Editing a nanobody against a Chitinophaga enterochelin esterase

The surface this nanobody covers consists of a β-strand of the esterase and a neighboring helix. The strand offers backbone groups for hydrogen bonding, while the helix presents a mixture of polar and nonpolar side chains. Every structure and every change in binding described here comes from a computer model, and none has been measured.

Target, enterochelin esterase from Chitinophaga: MVRNDFVYAPQLDREVVLDIYQYSDLPRVLLLVNDGQELRKMQISSLLDNIQLPVVIVGIHAGPRRLQEYGVAGHPDFQGNGAEADRYAAFITNTLLPLYPQWKHLRLGIAGFSLGGLSALDIVWRHADLFSFAGVCSGSLWWRDVPLGPGYSDEQHRIIHRIIAEDEFKPGLQFFFECGTEDETADRNGNGVIDAIDDTQDLIKILASKGYSDITYYEIPGGRHDMATWEVALQRMLRLPYFAGG

Starting nanobody: QVQLQESGGGLVQAGGSLRLSCAASGNISSILAMGWYRQAPGKERELVASIYSNGRTNYADSVKGRFTISRDNAKNTVYLQMNSLKPEDTAVYYCAASAIRILEPGPLPVGLATYWGQGTQVTVSS

Folding the sequences together gives this model.
Amino acid sequence: MVRNDFVYAPQLDREVVLDIYQYSDLPRVLLLVNDGQELRKMQISSLLDNIQLPVVIVGIHAGPRRLQEYGVAGHPDFQGNGAEADRYAAFITNTLLPLYPQWKHLRLGIAGFSLGGLSALDIVWRHADLFSFAGVCSGSLWWRDVPLGPGYSDEQHRIIHRIIAEDEFKPGLQFFFECGTEDETADRNGNGVIDAIDDTQDLIKILASKGYSDITYYEIPGGRHDMATWEVALQRMLRLPYFAGG
Amino acid sequence: QVQLQESGGGLVQAGGSLRLSCAASGNISSILAMGWYRQAPGKERELVASIYSNGRTNYADSVKGRFTISRDNAKNTVYLQMNSLKPEDTAVYYCAASAIRILEPGPLPVGLATYWGQGTQVTVSS
Repeated sequence: MVRNDFVYAPQLDREVVLDIYQYSDLPRVLLLVNDGQELRKMQISSLLDNIQLPVVIVGIHAGPRRLQEYGVAGHPDFQGNGAEADRYAAFITNTLLPLYPQWKHLRLGIAGFSLGGLSALDIVWRHADLFSFAGVCSGSLWWRDVPLGPGYSDEQHRIIHRIIAEDEFKPGLQFFFECGTEDETADRNGNGVIDAIDDTQDLIKILASKGYSDITYYEIPGGRHDMATWEVALQRMLRLPYFAGG
Repeated sequence: QVQLQESGGGLVQAGGSLRLSCAASGNISSILAMGWYRQAPGKERELVASIYSNGRTNYADSVKGRFTISRDNAKNTVYLQMNSLKPEDTAVYYCAASAIRILEPGPLPVGLATYWGQGTQVTVSS
């Protein structure tokens, strides 16, 4: 079953459209998905119905201020984007989740694509007492507060890599990362590996070095920065054990 | 965590053979892939061969038909049989392991090798 809800978000000063996908009477997982307007265009309903996954999926539609509402809370990028990322996180934790007390007992995850993937990771990491899963498809993990140039280094200026590297271990987190091999083909360090893949694999190494053992990586041959690729990624993500009944 | 110990390196004449071993210890149930990498002086570390827990193997083009990777699950040991050795095979050979679940895997990327051995020198004399 798919239904639509409309929720006023005081934190965002706007109405938020939610698409709610539920095909099991006994859900065990609640998955929030950023860019719900794009998720709506994907044909995931037949997968969910055919498999009867014990998951409720909530597509949270982005608004006109998407470039401000997604990002790393408190850490705008070098162009000033993402300045309202703390407000989006607060909408989820203080308005959205309390409106659905019937889901309070479910395992809770967030997934997203591109900038929405970065936002999903940031929210899960900052709220690891609530969330246990981050799904990051073609994440904008380049997110930096310094422009490229002589003063820039990948090790110091990728904001989410630095935050995760410096923070304490947070138990109970699982991660899914996806990259397409033709996803925005820039290569900052000239090593023959595109930035999307380098940034993602570097973060995976940081997570692994901190002791996280539930990390899945999916590299899609020929995959691009587009919804067709991310539909494949999402379908494969939903087959992970995290989403199984059990 | 996981510890990896290489053995079997040494000096060999061109055309000869060596067998490298890599024994894994510690939290070995977390290991999902193992591989051999090599680094010659002044060069980048490169994949030689990898083996996944399901038995899938991958080889660098430069070693196909000459090198064979295999695994003994009872001993938690991965082997690299190196035949028809050439002077250009001279390098430090590193054992690596990954605890990352890689969907639809190709060659094990160096960026996802999460544990490393200390390396063993292989020198092929002309």

Numbering is sequential along each chain, not by an antibody scheme. The binder meets the target through its CDR3 loop. Binder Arg101 and Leu103 pair with the backbone of target Ile215 and Tyr217, and Glu104 contacts target Tyr218. Binder Ile100, Leu112 and Thr114 face the helix between Gln201 and Ala208. Each mutant is compared with the baseline, the best design up to that point.

1. As a result of I100L, R101K and I102L, predicted affinity falls sharply. In the baseline, binder Ile100 rests against target Ile204 and Ile215, Arg101 bonds to the target strand, and Ile102 grazes Tyr217. The mutant has no reliably placed interface. Each edit preserves chemical class, so side-chain shape probably matters here, although no single edit can be blamed.

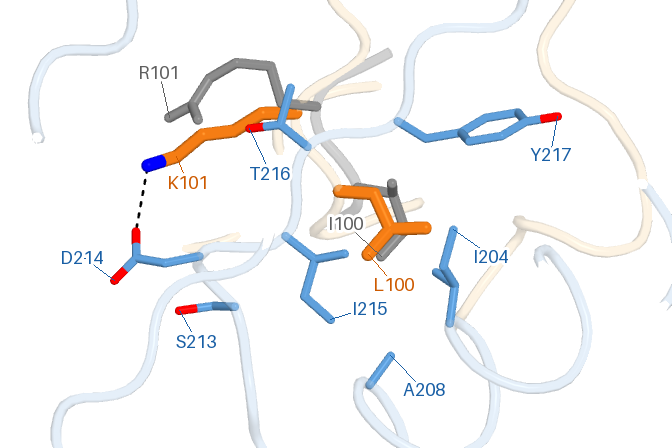
Binder edits R101K and I100L near target Ile204, Ile215, Thr216 and Tyr217, with old side chains gray, new ones orange and target residues blue. In every panel, a dashed line is a polar contact in that particular model; the description keeps to bonds found in a majority of the models.

2. Computationally, the binder carrying I102V binds less well than the baseline. Binder residue 102 only brushes target Tyr217, whether it is isoleucine or valine. The contacts do not explain the loss, though the missing methyl group might help support the loop.

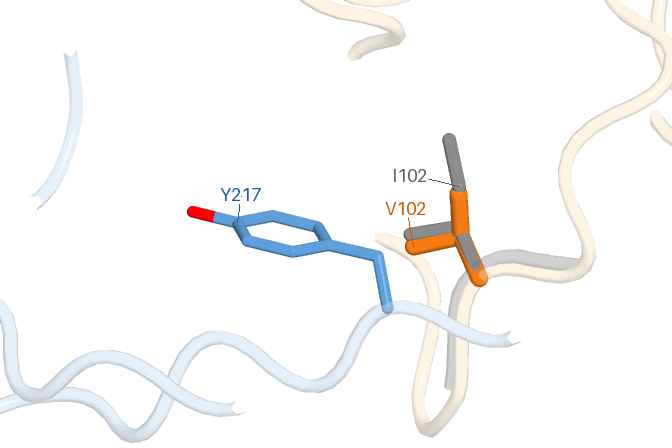
Binder edit I102V beside target Tyr217.

3. I100Y appears strongly detrimental to predicted binding. Binder Tyr100 keeps the contact with target Ile204 but exchanges Ile215 for Ala208. Binder Arg101 loses its backbone pairing with Ile215, Leu112 leaves Ile204, and Glu104 stops packing against Tyr218. A new salt bridge from Arg101 to target Asp214 and new hydrogen bonds to target Arg236 and Lys205 do not compensate. The ring seems too large for this site and apparently displaces the loop.

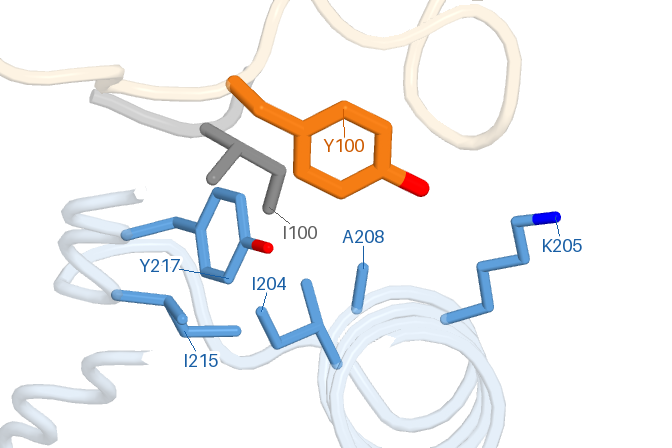
Binder edit I100Y among target Ile204, Ala208 and Ile215.

4. The expectation is that R101I greatly weakens binding. Binder Arg101 pairs with the backbone of target Ile215 and Tyr217, and both packs against and hydrogen-bonds to Thr216. With isoleucine, the model cannot settle on a bound arrangement. Isoleucine can form the same backbone bonds, so the loss probably reflects the side chain, which is now short, branched and uncharged.

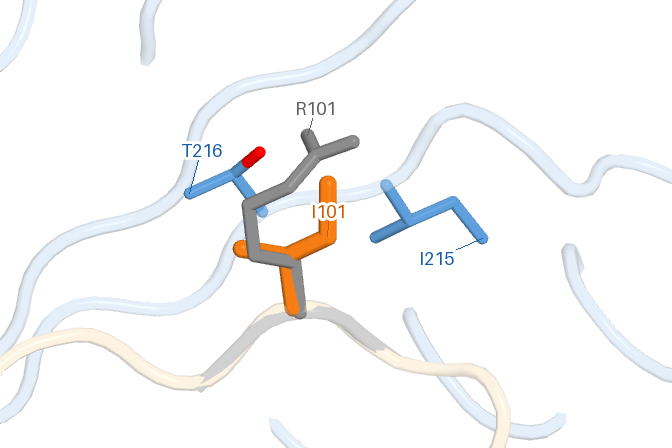
Binder edit R101I beside target Ile215 and Thr216.

5. According to the structural model, the combination of I100D, L103F and E104D greatly decreases binding to the target, and no dependable pose remains. Binder Asp100 would bring a charge to target Ile204 and Ile215. Phe103 would need more room than leucine against target Thr216, Tyr218 and Arg236, and the shorter Asp104 might not reach Tyr218. Any of these could contribute.

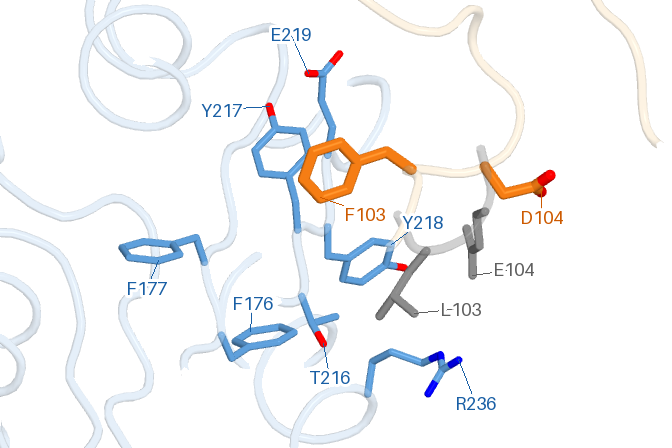
Binder edits L103F and E104D, laid onto the baseline pose, near target Thr216, Tyr218 and Arg236.

6. As a result of P109M, modelled affinity drops steeply. Binder Pro109 makes only slight contact with target Gln201, yet the mutant has no well-defined placement on the target. So small a contact hardly accounts for this. Proline restricts the backbone, and it may hold CDR3 in a shape that the more flexible methionine cannot maintain.

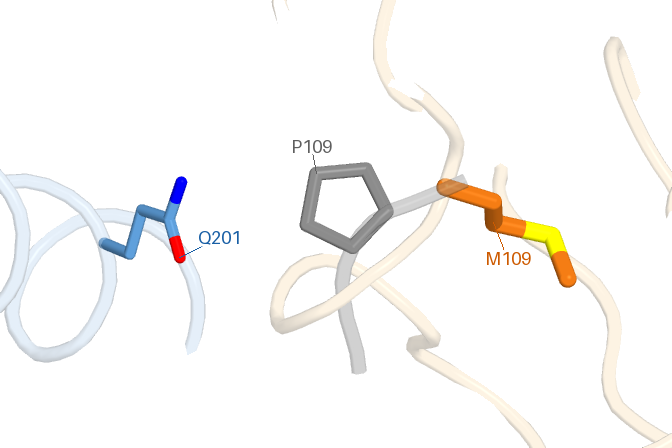
Binder edit P109M, laid onto the baseline pose, beside target Gln201.

7. In the calculation, the binder carrying N54S, A99N and P107H compares favorably with the baseline. Binder positions 54, in CDR2, and 107, in CDR3, have no persistent target contact before or after. Ala99 skims target Ser213, whereas the longer, polar Asn99 also reaches lightly to Ala208 and Tyr212. Binder Pro109 now packs against target Gln201. The loop may be better seated, but the credit cannot be divided among the edits. All three enter the baseline.

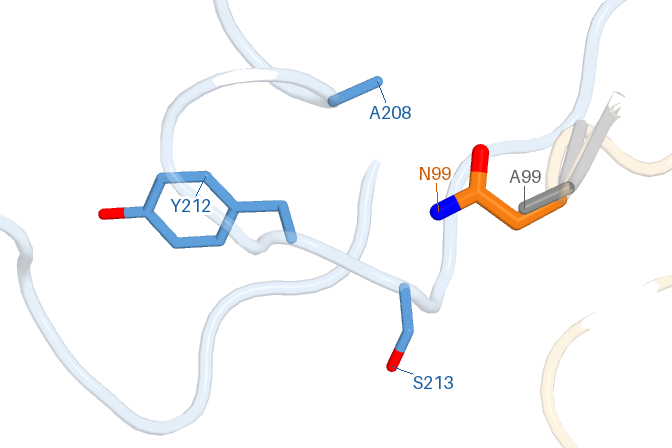
Binder edit A99N near target Ala208, Tyr212 and Ser213.

8. Y52F appears beneficial to binding in the model. The edit removes a hydroxyl group from the binder's CDR2, and neither ring makes lasting contact with the target. The contacts offer no explanation, and any effect is presumably indirect. Phe52 is carried forward.

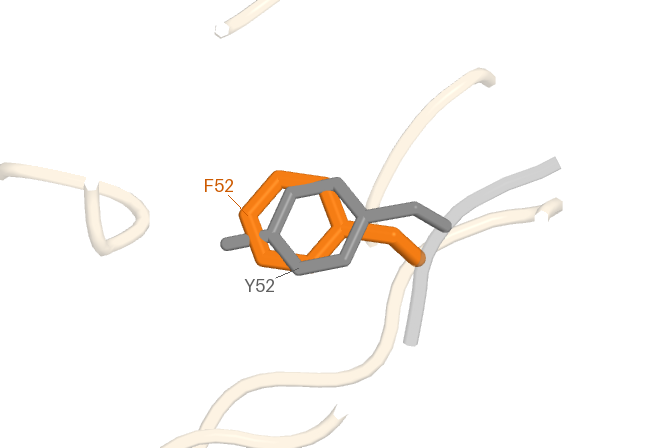
Binder edit Y52F, with no target residue close enough to be drawn.

9. The prediction is that I100N severely weakens binding. The binder's isoleucine lies against target Ile204 and Ile215, and with asparagine the complex becomes uncertain. An amide gives up hydrogen bonds to water when buried, and these hydrocarbon side chains offer none in return. Taken with I100Y, this suggests that the site needs both nonpolar character and a suitable size.

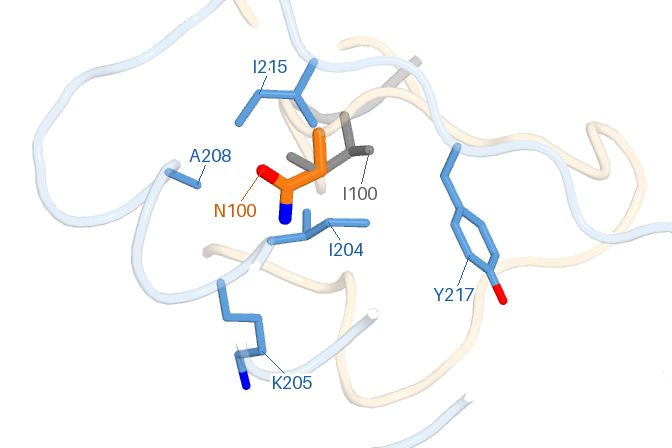
Binder edit I100N, laid onto the baseline pose, near target Ile204 and Ile215.

10. According to the structural model, L112P markedly decreases binding to the target. Binder Leu112 bridges helix and strand by packing against target Gln201, Ile204 and Tyr217. The proline mutant yields no trustworthy pose. Proline has less reach than leucine and also constrains the backbone, and either change could undo the bridge.

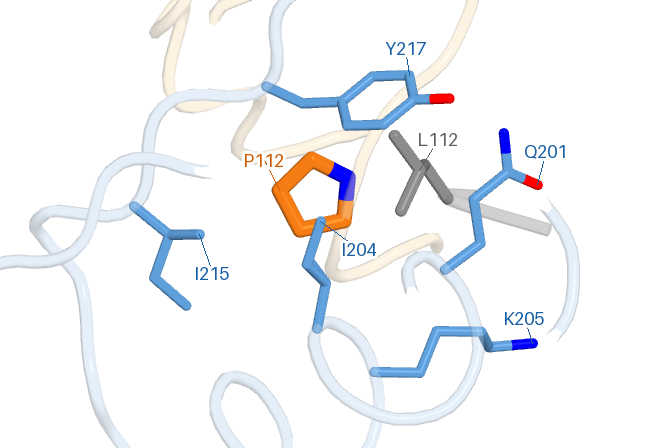
Binder edit L112P, laid onto the baseline pose, near target Gln201, Ile204 and Tyr217.

11. With N99D, I102L and L103D together, predicted affinity decreases greatly, and the binder's position is unresolved. Binder Asn99 and Ile102 have only light contacts in the baseline, but Leu103 packs against target Thr216, Tyr218 and Arg236. Aspartate there would replace a nonpolar surface with a charge, which is plausibly costly even near an arginine. The other two edits may share the blame.

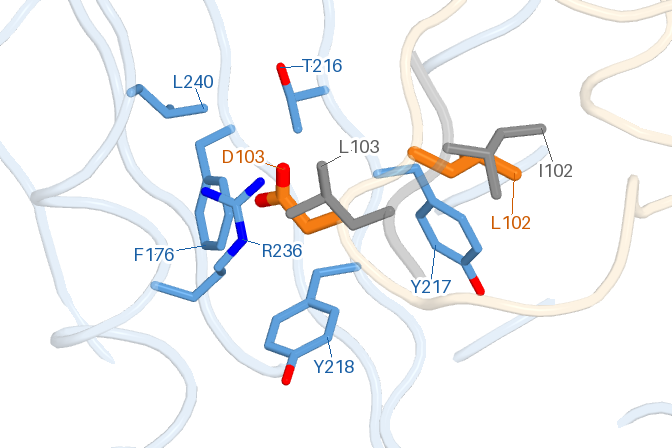
Binder edits L103D and I102L, laid onto the baseline pose, near target Thr216, Tyr217, Tyr218 and Arg236.

12. Computationally, the binder carrying G111T binds better than the baseline. Binder Gly111 scarcely reaches target Gln201 and Lys205, while threonine packs against both. Its small side chain seems to fill a gap at the helix surface, and its hydroxyl suits these polar neighbors. Thr111 joins the baseline.

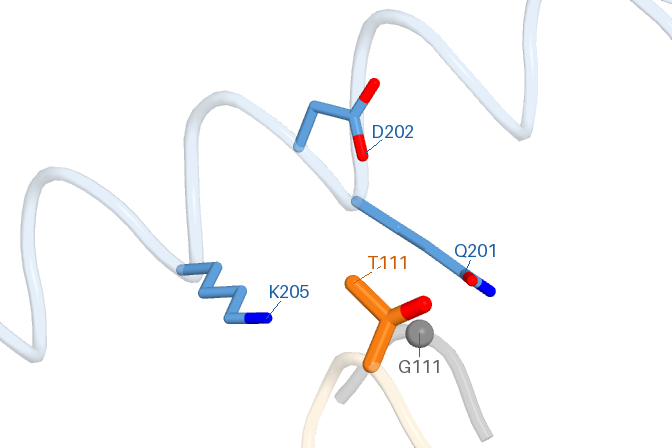
Binder edit G111T beside target Gln201, Asp202 and Lys205.

13. T111W appears highly detrimental to computed binding. Binder Thr111 fits against target Gln201 and Lys205, but with tryptophan the model finds no convincing complex. The glycine, threonine and tryptophan series suggests that this space accepts a small side chain and cannot hold a large double ring.

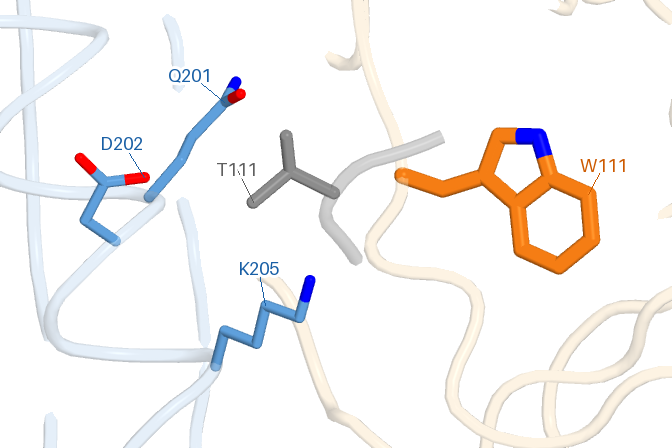
Binder edit T111W, laid onto the baseline pose, beside target Gln201, Asp202 and Lys205.

14. L103I is expected to leave binding about unchanged. Like leucine, binder Ile103 packs against target Thr216, Tyr218 and Arg236 and pairs with the backbone of Tyr217. Binder Glu104 gains packing against target Tyr218 and Glu219 and a backbone bond to the latter, while Pro105 loses target Pro221. These shifts may offset each other, and the site seems to accept either isomer. The baseline keeps Leu103.

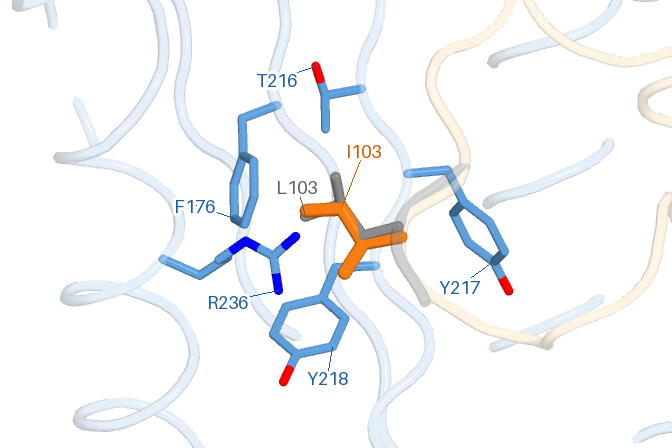
Binder edit L103I among target Thr216, Tyr217, Tyr218 and Arg236.

15. According to the structural model, P105R decreases binding to the target. Binder Pro105 lies against target Pro221, whereas arginine finds no stable partner. Binder Glu104 gains a salt bridge to target Arg236, but this does not make up the difference. The loss probably reflects the missing contact between the rings, a looser backbone, or both.

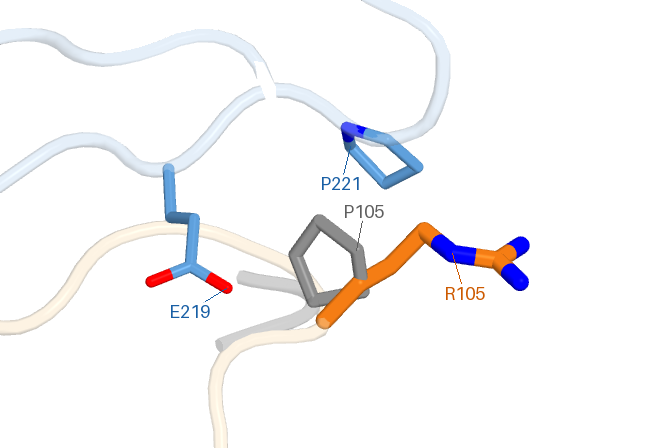
Binder edit P105R near target Glu219 and Pro221.

16. As a result of L112G, predicted affinity falls a long way. Glycine removes the binder side chain that packs against target Gln201, Ile204 and Tyr217, and no reliable pose is found. Since both rigid proline and flexible glycine fare badly, the simplest inference is that leucine's nonpolar bulk is needed.

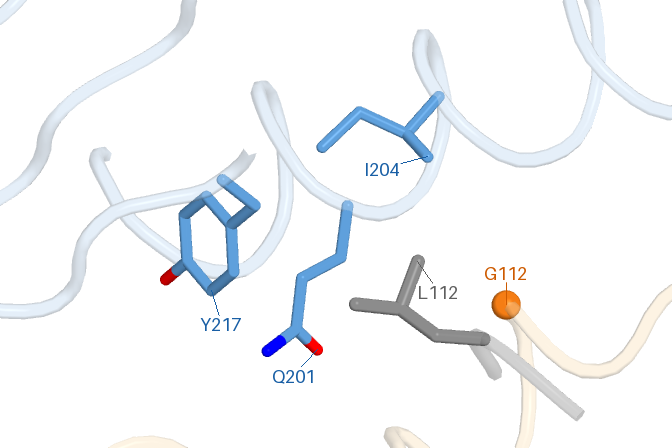
Binder edit L112G, laid onto the baseline pose, near target Gln201, Ile204 and Tyr217.

The best design overall is mutant 12, which carries Y52F, N54S, A99N, P107H and G111T. It is predicted to bind far better than the starting nanobody, and its interface is modelled with confidence.

Final nanobody: QVQLQESGGGLVQAGGSLRLSCAASGNISSILAMGWYRQAPGKERELVASIFSSGRTNYADSVKGRFTISRDNAKNTVYLQMNSLKPEDTAVYYCAASNIRILEPGHLPVTLATYWGQGTQVTVSS

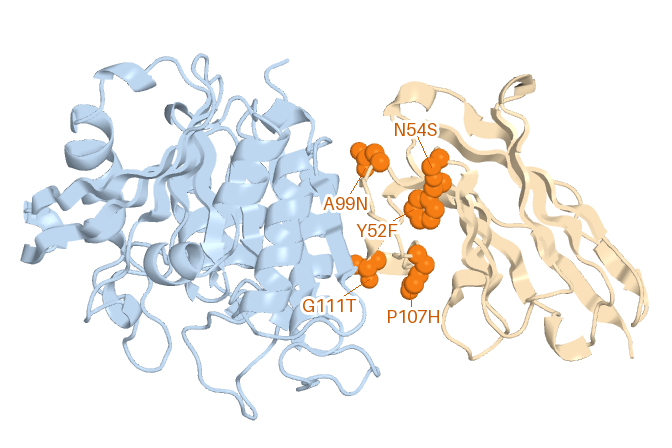
The whole final complex, with the target pale blue, the binder pale orange and the side chains that differ from the start as orange spheres.

For this target, the predictions favor a CDR3 that pairs with the backbone of Ile215 and Tyr217 and packs against the adjacent helix. On the binder, they favor isoleucine at 100 against target Ile204 and Ile215, arginine at 101 across Thr216, and leucine at 112 against Gln201, Ile204 and Tyr217. Position 103 takes leucine or isoleucine against target Thr216, Tyr218 and Arg236, and position 111 does best with a small threonine against Gln201 and Lys205. Prolines at 105 and 109 and isoleucine at 102 are worth keeping. Phe52 and the jointly introduced Ser54, Asn99 and His107 are also favored, for less evident reasons.

The predictions disfavor large aromatic rings at binder positions 100 and 111, a polar side chain at 100, isoleucine at 101, and loss of the leucine side chain at 112. They also caution against trading established packing or backbone pairing for a new salt bridge, since both mutants that gain one are predicted to bind less well.